Biochemist: The target is a DUF1642 domain-containing protein from Lactobacillaceae, possibly just one domain of it, and the binder is a nanobody.

Target sequence: MSNETKQDVFDDLVEQHQNYITTVIGDYGVNDKAIEGWNERYDAALPDDLPVIPEAVGEWLRNCKRQGLLITRAMSGRGGNINEVMPIEVVHWIAGSQSRHDTFARAWVLEAWQVEETGEVVRL

Starting nanobody: QVQLQESGGGLVQAGGSLRLTCALSERISSFDLLGWFRQPPGKEREFVASLRVSDGTTHYTDSVKGRFTISRDNAENTLYLQMNSLKTEDTAVYYCAAIKYGSGDNDPMTFYWGQGTQVTVSS

This is the structural model for those sequences.
């Protein structure tokens, strides 16, 4: 198996679709502008499996990002100064399992998540 | 090396009471937050109660509010959870937790956990 990326798979499918249209229907297929549009949509699209985090956790994450903090600082229990303290419900959530550290980190890197309480998708 | 040891779990009839005890190997004053979490069968660990060391402020999950009381004894270096009016839904392994907040840019929050004590509430 090659080191194929998701973009490589998408590009291959677009090419196969274009070949099918040309071969079967007798049209010149999908033009370059349409392919460019599909690539732009694909590149801008969020992943299918967004991290799911509570609203309070998302608000803390947003606050830390706005301050330009490192992820390790955001997960320290304190914010931009020693007197800013992580809300207690965020501490409780993080403590619930080891996987929640990873979930927080994914939300941090993606700058996008689904709100647990509402199902709403947030993108920073 | 921080160590936490829970005791006081067991089998109890619905409506009954239990008191959980957590012995800490360090002074309570060295932590920022103390708490109890529980893991029901087949579920993730969930928050039950916490106590902020600096001011004694307590927090409870809604399902136990009014029934459970978290408290501490600084002299005995001990955290307690008084559980009254127990329900079958309270059946879980209960964990004592202690938390130190970070103090620097790259100093993450540290969680210390006990081994857990089984609480089983029969109907």
């Amino acid at each position: 198996m090659s080191n194929e990326t998701k973009q490589d798979v998408f590009d291959d499918l677009v090419e196969q679709h274009q070949n099918y249209i040309t071969t079967v229907i007798g049209d010149y297929g999908v033009n370059d502008k349409a392919i460019e549009g599909w690539n732009e949509r694909y590149d801008a699209a969020l992943p299918d499996d967004l991290p799911v985090i509570p609203e309070a956790v998302g608000e803390w994450l947003r606050n830390c990002k706005r301050q330009g903090l490192l992820i390790t600082r955001a997960m320290s229990g304190r914010g931009g100064n020693i007197n800013e303290v992580m809300p207690i419900e965020v501490v409780h959530w993080i403590a619930g399992s080891q996987s929640r550290h990873d979930t927080f980190a994914r939300a941090w890197v993606l700058e996008a998540w689904q709100v647990e309480e509402t199902g709403e998708v947030v993108r920073l | 090396q921080v160590q936490l040891q829970e005791s006081g779990g067991g089998l109890v009839q619905a409506g009954g009471s239990l008191r959980l005890t957590c012995a800490l190997s360090e002074r309570i004053s060295s932590f920022d937050l103390l708490g109890w979490f529980r893991q029901p069968p087949g579920k993730e660990r969930e928050f039950v109660a916490s106590l902020r060391v600096s001011d004694g402020t307590t927090h409870y999950t809604d399902s136990v509010k009014g029934r459970f009381t978290i408290s501490r004894d600084n002299a005995e270096n001990t955290l307690y959870l008084q559980m009254n009016s127990l329900k079958t839904e309270d059946t879980a392994v209960y964990y004592c937790a202690a938390i130190k907040y970070g103090s620097g840019d790259n100093d993450p929050m540290t969680f210390y956990w006990g081994q857990g004590t089984q609480v089983t509430v029969s109907s």

What does the site look like?

Structural biologist: It is mostly helical, with adjoining loops. The nanobody's CDR3 loop lies along target Thr72 to Arg78, while its framework, CDR1 and CDR2 meet the surface around target Ile88, His92 and Ala95. Numbering is sequential along each chain, with no antibody scheme. All structures and binding changes here are computed, not measured.

Biochemist: How does predicted affinity change with the binder replacements Tyr101Thr/Asn106His?

Structural biologist: It falls. Tyr101 rests against target Gly77 and Arg78, whereas threonine offers only a hydrogen bond to Arg78. Position 106 stays peripheral, so losing the ring's broad surface may be the cost.

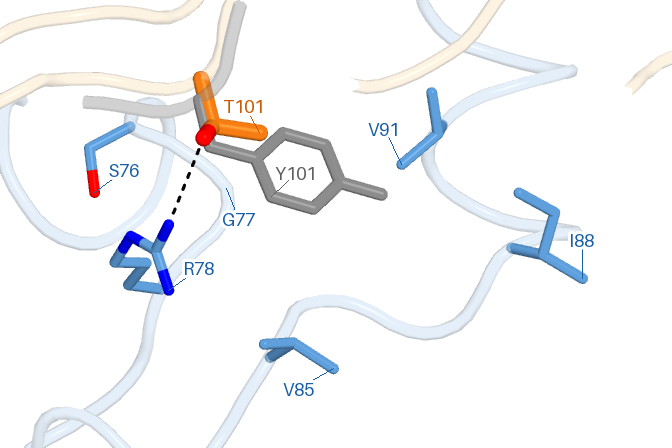
Tyr101Thr, with the old side chain gray, the new one orange, and target residues including Gly77 and Arg78 blue. Each close-up shows one of several predicted models, with close polar atoms joined by dashes; the text goes by what most predictions agree on, which may be fewer bonds.

Biochemist: Does Asp105Gln/Asn106Leu/Met109Tyr make the binder stick better?

Structural biologist: No, predicted binding is worse. Neutral Gln105 loses the salt bridge to target Arg73, and Leu106 only grazes the surface. Tyr109 gives up methionine's contacts with target Met86 and Val91, reaches Ile94, and shifts its backbone hydrogen bond from target Met75 to Ser76. A rigid ring may fit less comfortably here.

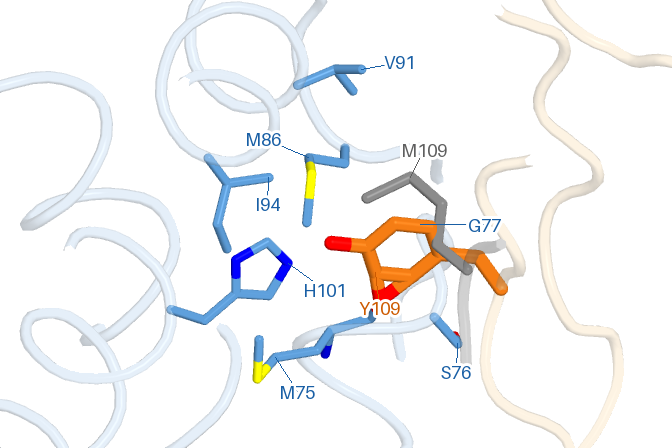
Met109Tyr with target Met75, Ser76, Met86, Val91 and Ile94.

Biochemist: Is Leu33His/Tyr101Ile/Gly102His worth it?

Structural biologist: Probably not; binding is predicted to fall. His33 still meets target Ile88, but Ile101 loses the tyrosine's packing. His102 keeps glycine's backbone hydrogen bond to target Arg78 and drops the one to Ser76, suggesting a less snug loop.

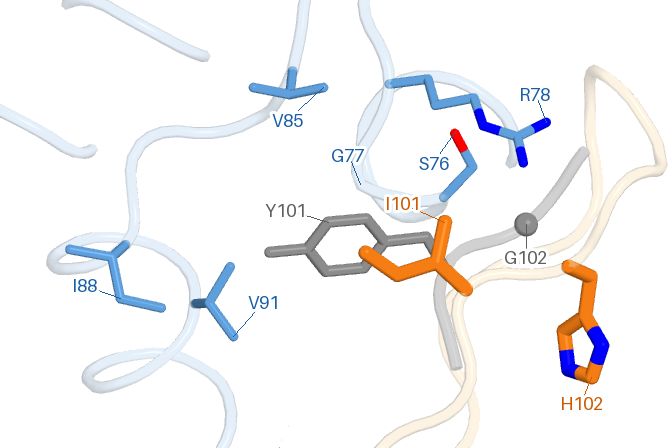
Tyr101Ile/Gly102His beside target Ser76, Gly77 and Arg78.

Biochemist: Give me a call on Leu33Pro/Ile99Gly/Tyr101Val: keep, cut, or indifferent?

Structural biologist: Cut; modelled binding worsens. Position 33 trades target Ile88 for Val91, Gly99 loses a faint contact with that valine, and Val101 no longer lies against target Gly77 and Arg78. Backbone hydrogen bonds to target Ser76 and Thr72 also go, as does binder Glu44's salt bridge to target Arg100.

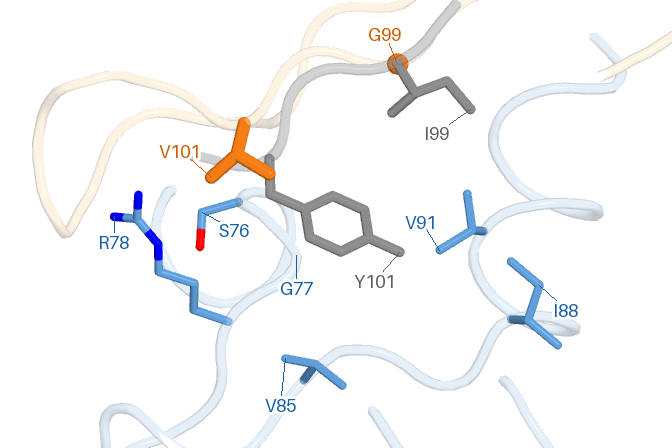
Ile99Gly/Tyr101Val with target Gly77, Arg78 and Val91.

Biochemist: Should I expect Tyr101Asp/Asn106Ser/Phe111Leu to leave binding intact, or change it?

Structural biologist: Expect a large change for the worse. Tyr101 loses its ring, as does Phe111, which sits against target Ile94, Ala95 and His101 in the starting design. The variant cannot be placed reliably, so there are no new contacts to explain the drop.

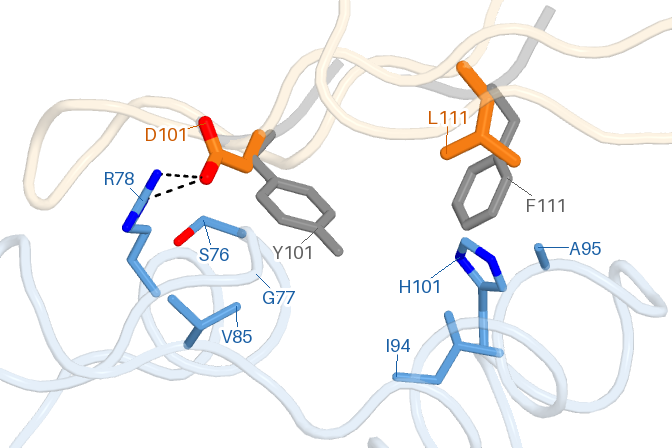
Tyr101Asp/Phe111Leu with target Gly77, Arg78, Ile94, Ala95 and His101.

Biochemist: Describe the change in predicted affinity from Gly104Asp/Phe111Ala.

Structural biologist: It rises, making this variant the current lead. Asp104, like glycine, only brushes target Arg73, and Ala111 loses phenylalanine's packing. Binder Asn106 now nestles against target Leu70 and Arg73 and takes over the backbone hydrogen bond to Thr72 from binder Asp105, which also loses its salt bridge. The loop may settle better, or the added negative charge may suit Arg73, but neither replacement can be credited alone.

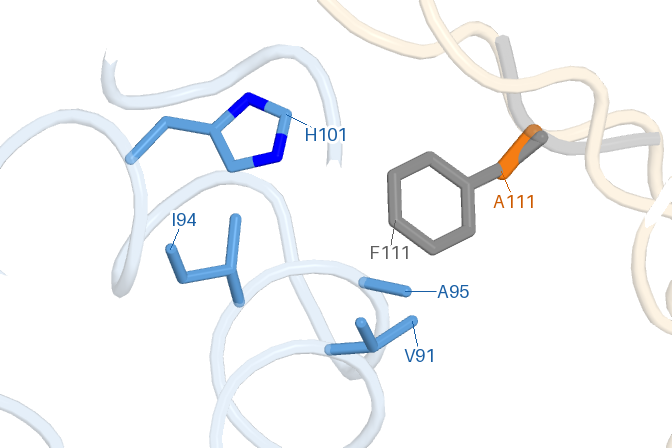
Phe111Ala with target Val91, Ile94, Ala95 and His101.

Biochemist: On that lead, does Tyr101Gln/Asn106Phe improve binding?

Structural biologist: No, it is predicted to be far worse. Gln101 keeps target Gly77 but loses Val91, which tyrosine reaches in the current lead. Phe106 forfeits asparagine's packing and backbone hydrogen bond, and binder Pro108 comes away from target Thr72 and Met75. Binder Asp105 regains its original contacts, apparently without compensating.

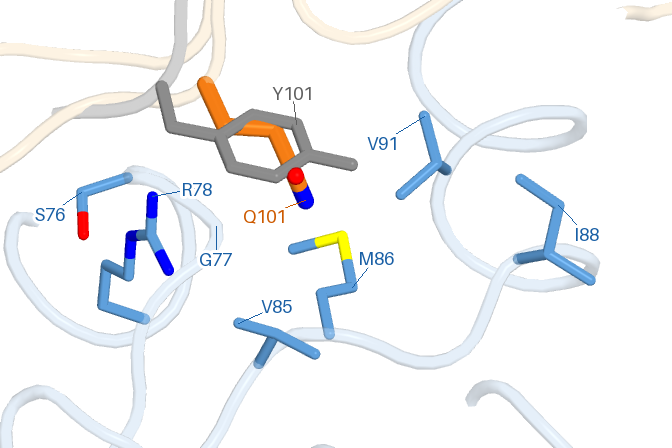
Tyr101Gln near target Gly77, Arg78 and Val91.

Biochemist: I'm thinking about Ser50His/Tyr101Asn/Pro108Arg. Worth it?

Structural biologist: Probably not; a steep fall in binding is predicted. In the current lead, Ser50 hydrogen-bonds to target His92 and Pro108 sits against target Thr72 and Met75. Larger side chains might crowd both spots while Tyr101's ring is lost, but no dependable structure emerges to confirm that.

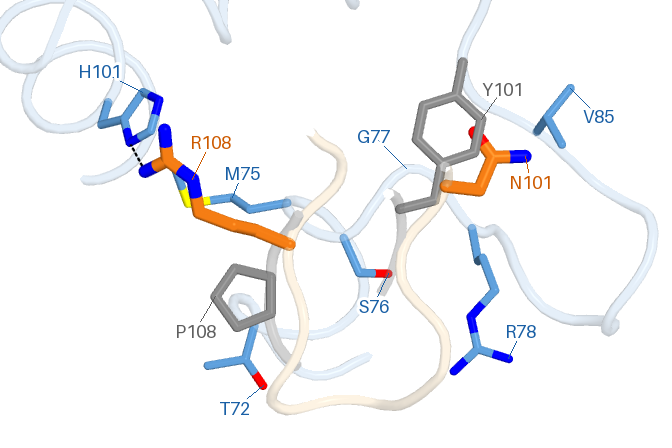
Tyr101Asn/Pro108Arg with target Thr72, Met75, Gly77 and Arg78.

Biochemist: Keep, cut, or indifferent on His59Val/Met109Trp?

Structural biologist: Cut; computed binding is much weaker. His59 normally touches target Ile88, and Met109 fits among target Ser76, Val91 and Ile94. Tryptophan may be too bulky there, though the variant's placement is too uncertain to tell.

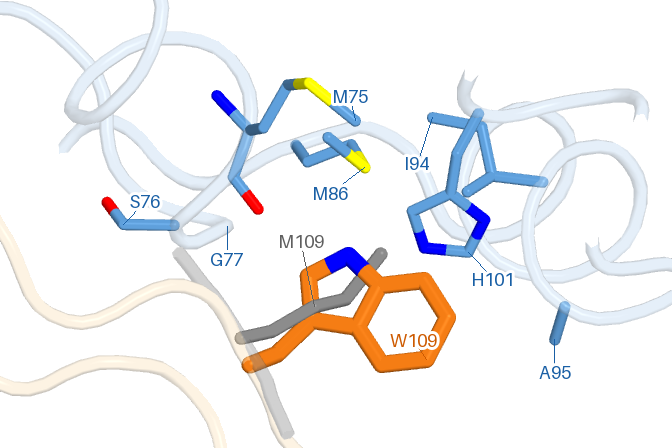
Met109Trp with target Met75, Ser76, Met86 and Ile94.

Biochemist: Would Leu33Phe/Asn106Gly leave binding intact or change it?

Structural biologist: The prediction is a change for the worse. Phe33 meets target Ile88 as leucine does. Gly106 loses the packing against target Leu70 and Arg73 and the hydrogen bond to Thr72, while binder Pro108 again disengages. New contacts from binder Ile99 and Tyr101 seem not to make up for this.

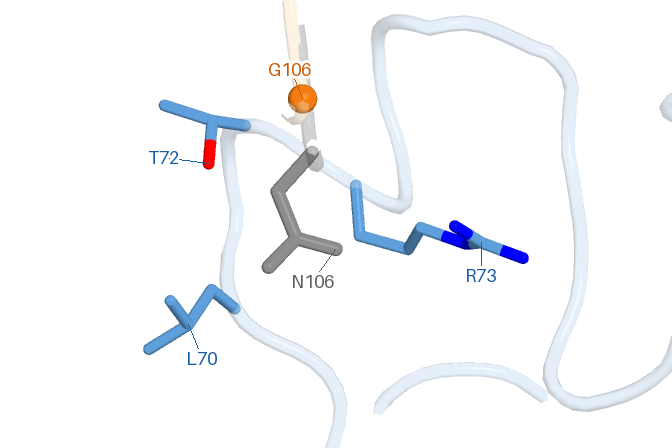
Asn106Gly beside target Leu70, Thr72 and Arg73.

Biochemist: What happens to predicted affinity with Leu33Glu/Ile99Val/Pro108Thr?

Structural biologist: It drops sharply. No trustworthy arrangement emerges, so I can only infer that a charge beside target Ile88, or a polar group beside target Met75, suits those greasy side chains poorly. Ile99 has only light contacts to lose.

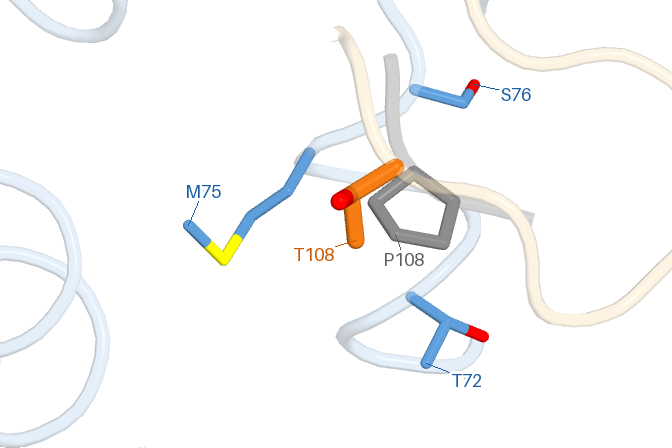
Pro108Thr with target Thr72, Met75 and Ser76.

Biochemist: Does Asp107Gln/Pro108Ile/Met109Leu help the binder stick?

Structural biologist: Yes, predicted binding improves, and this becomes the current lead. Position 107 remains marginal, and Ile108 keeps proline's contacts with target Thr72 and Met75. Leu109 retains the backbone hydrogen bond to target Met75 and the packing against Ser76 and Ile94, exchanging Val91 for Met86 and Ala95. Binder Ile99 also reaches target Ala95, and binder Asp105 takes over from Asn106 at target Leu70 and Thr72. Branched hydrophobic side chains may fill this surface better, though their contributions aren't separable.

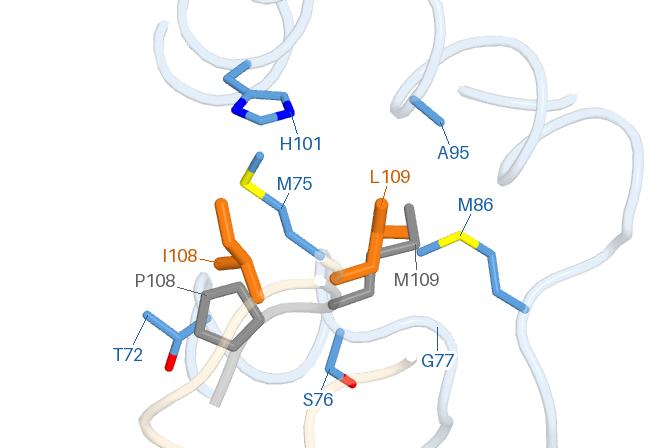
Pro108Ile/Met109Leu with target Thr72, Met75, Met86 and Ala95.

Biochemist: Is Asp32Leu/Leu33Phe worth adding?

Structural biologist: Probably not; binding is expected to fall a long way. Asp32 lies at the edge of target Arg78, and Leu33 rests on target Ile88. Lost charge attraction or added bulk could matter, but without a credible complex the cause stays open.

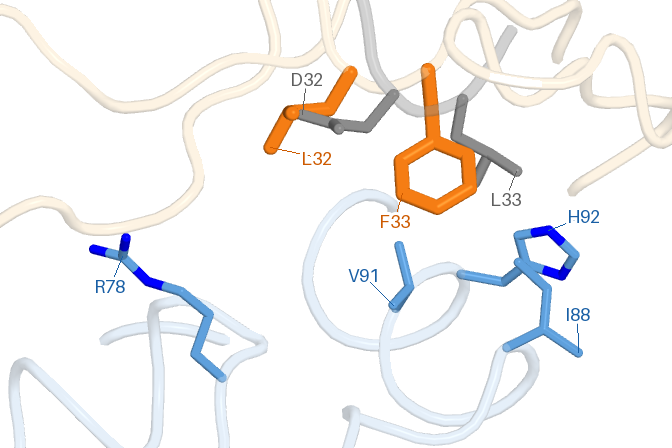
Asp32Leu/Leu33Phe with target Arg78, Ile88, Val91 and His92.

Biochemist: Your call on Ile99Phe/Tyr101Ser/Asn106Arg?

Structural biologist: Cut; predicted binding is far poorer. The variant enlarges the residue against target Ala95, removes the ring spanning target Gly77, Arg78 and Val91, and adds positive charge near target Arg73. Any could hurt, and the new contacts cannot be assigned reliably.

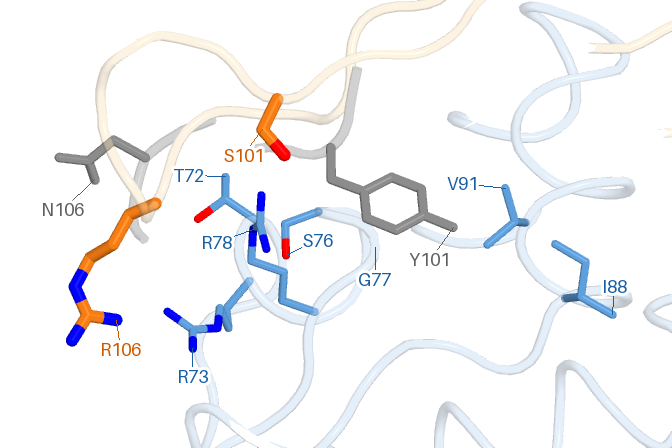
Tyr101Ser/Asn106Arg, laid onto the earlier design's pose, with target Thr72, Arg73, Gly77 and Arg78.

Biochemist: Should Thr57Ile/Gln107His change binding or leave it intact?

Structural biologist: Leave it about intact, by prediction, so the current lead stays. Neither residue at 57 holds a contact, and histidine at 107 skims target Thr72 and Ser76 just as glutamine does.

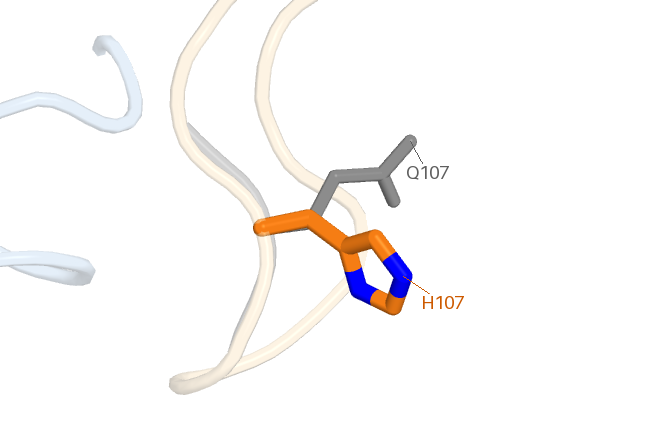
Gln107His, with no target residue close enough to be drawn.

Biochemist: How does predicted affinity respond to His59Asp/Ile99Leu/Tyr101Pro?

Structural biologist: It falls steeply. Position 59 moves from target Ile88 to His92, Leu99 leaves target Ala95, and Pro101 makes no lasting contact. Hydrogen bonds from binder Gly102 to target Ser76 and binder Arg45 to target Gly96 vanish, although binder Asp105 gains a salt bridge to target Arg78. Proline may distort the loop besides removing the aromatic surface.

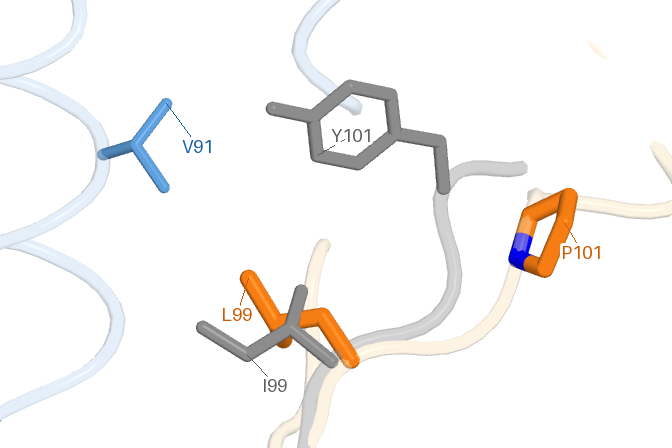
Ile99Leu/Tyr101Pro near target Val91, with the old binder laid onto the new pose.

Biochemist: Which design is best overall?

Structural biologist: The one carrying Gly104Asp/Asp107Gln/Pro108Ile/Met109Leu/Phe111Ala. It is predicted to bind far better than the start, with moderate confidence in its interface.

Final sequence: QVQLQESGGGLVQAGGSLRLTCALSERISSFDLLGWFRQPPGKEREFVASLRVSDGTTHYTDSVKGRFTISRDNAENTLYLQMNSLKTEDTAVYYCAAIKYGSDDNQILTAYWGQGTQVTVSS

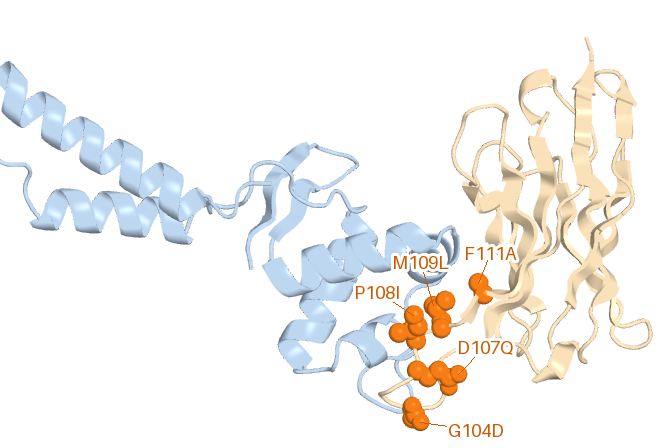
The final complex, with the target pale blue, the binder pale orange, and side chains that differ from the start as orange spheres.

Biochemist: So what does this target want from a binder?

Structural biologist: The predictions favor a CDR3 that combines backbone hydrogen bonding with close packing. Binder Gly102 bonds to target Ser76 and Arg78, binder Leu109 to target Met75, and binder Asp105 to target Thr72, with a salt bridge to Arg73. Nonpolar, nonaromatic side chains suit binder 108 and 109, with isoleucine and leucine in the best combination. Alanine suffices at 111, and 57 and 107 appear tolerant.

They also favor keeping binder Tyr101 across target Gly77, Arg78 and Val91, binder Leu33 and His59 against target Ile88, binder Ile99 against target Ala95, and a small hydrogen-bonding Ser50 at target His92. Every variant altering one of these fares worse in prediction, although replacements always come in groups, so each preference is an inference. On that basis, avoid losing the ring at binder 101, aromatics at 109, polar or charged residues at 108, and rings or charge at 33.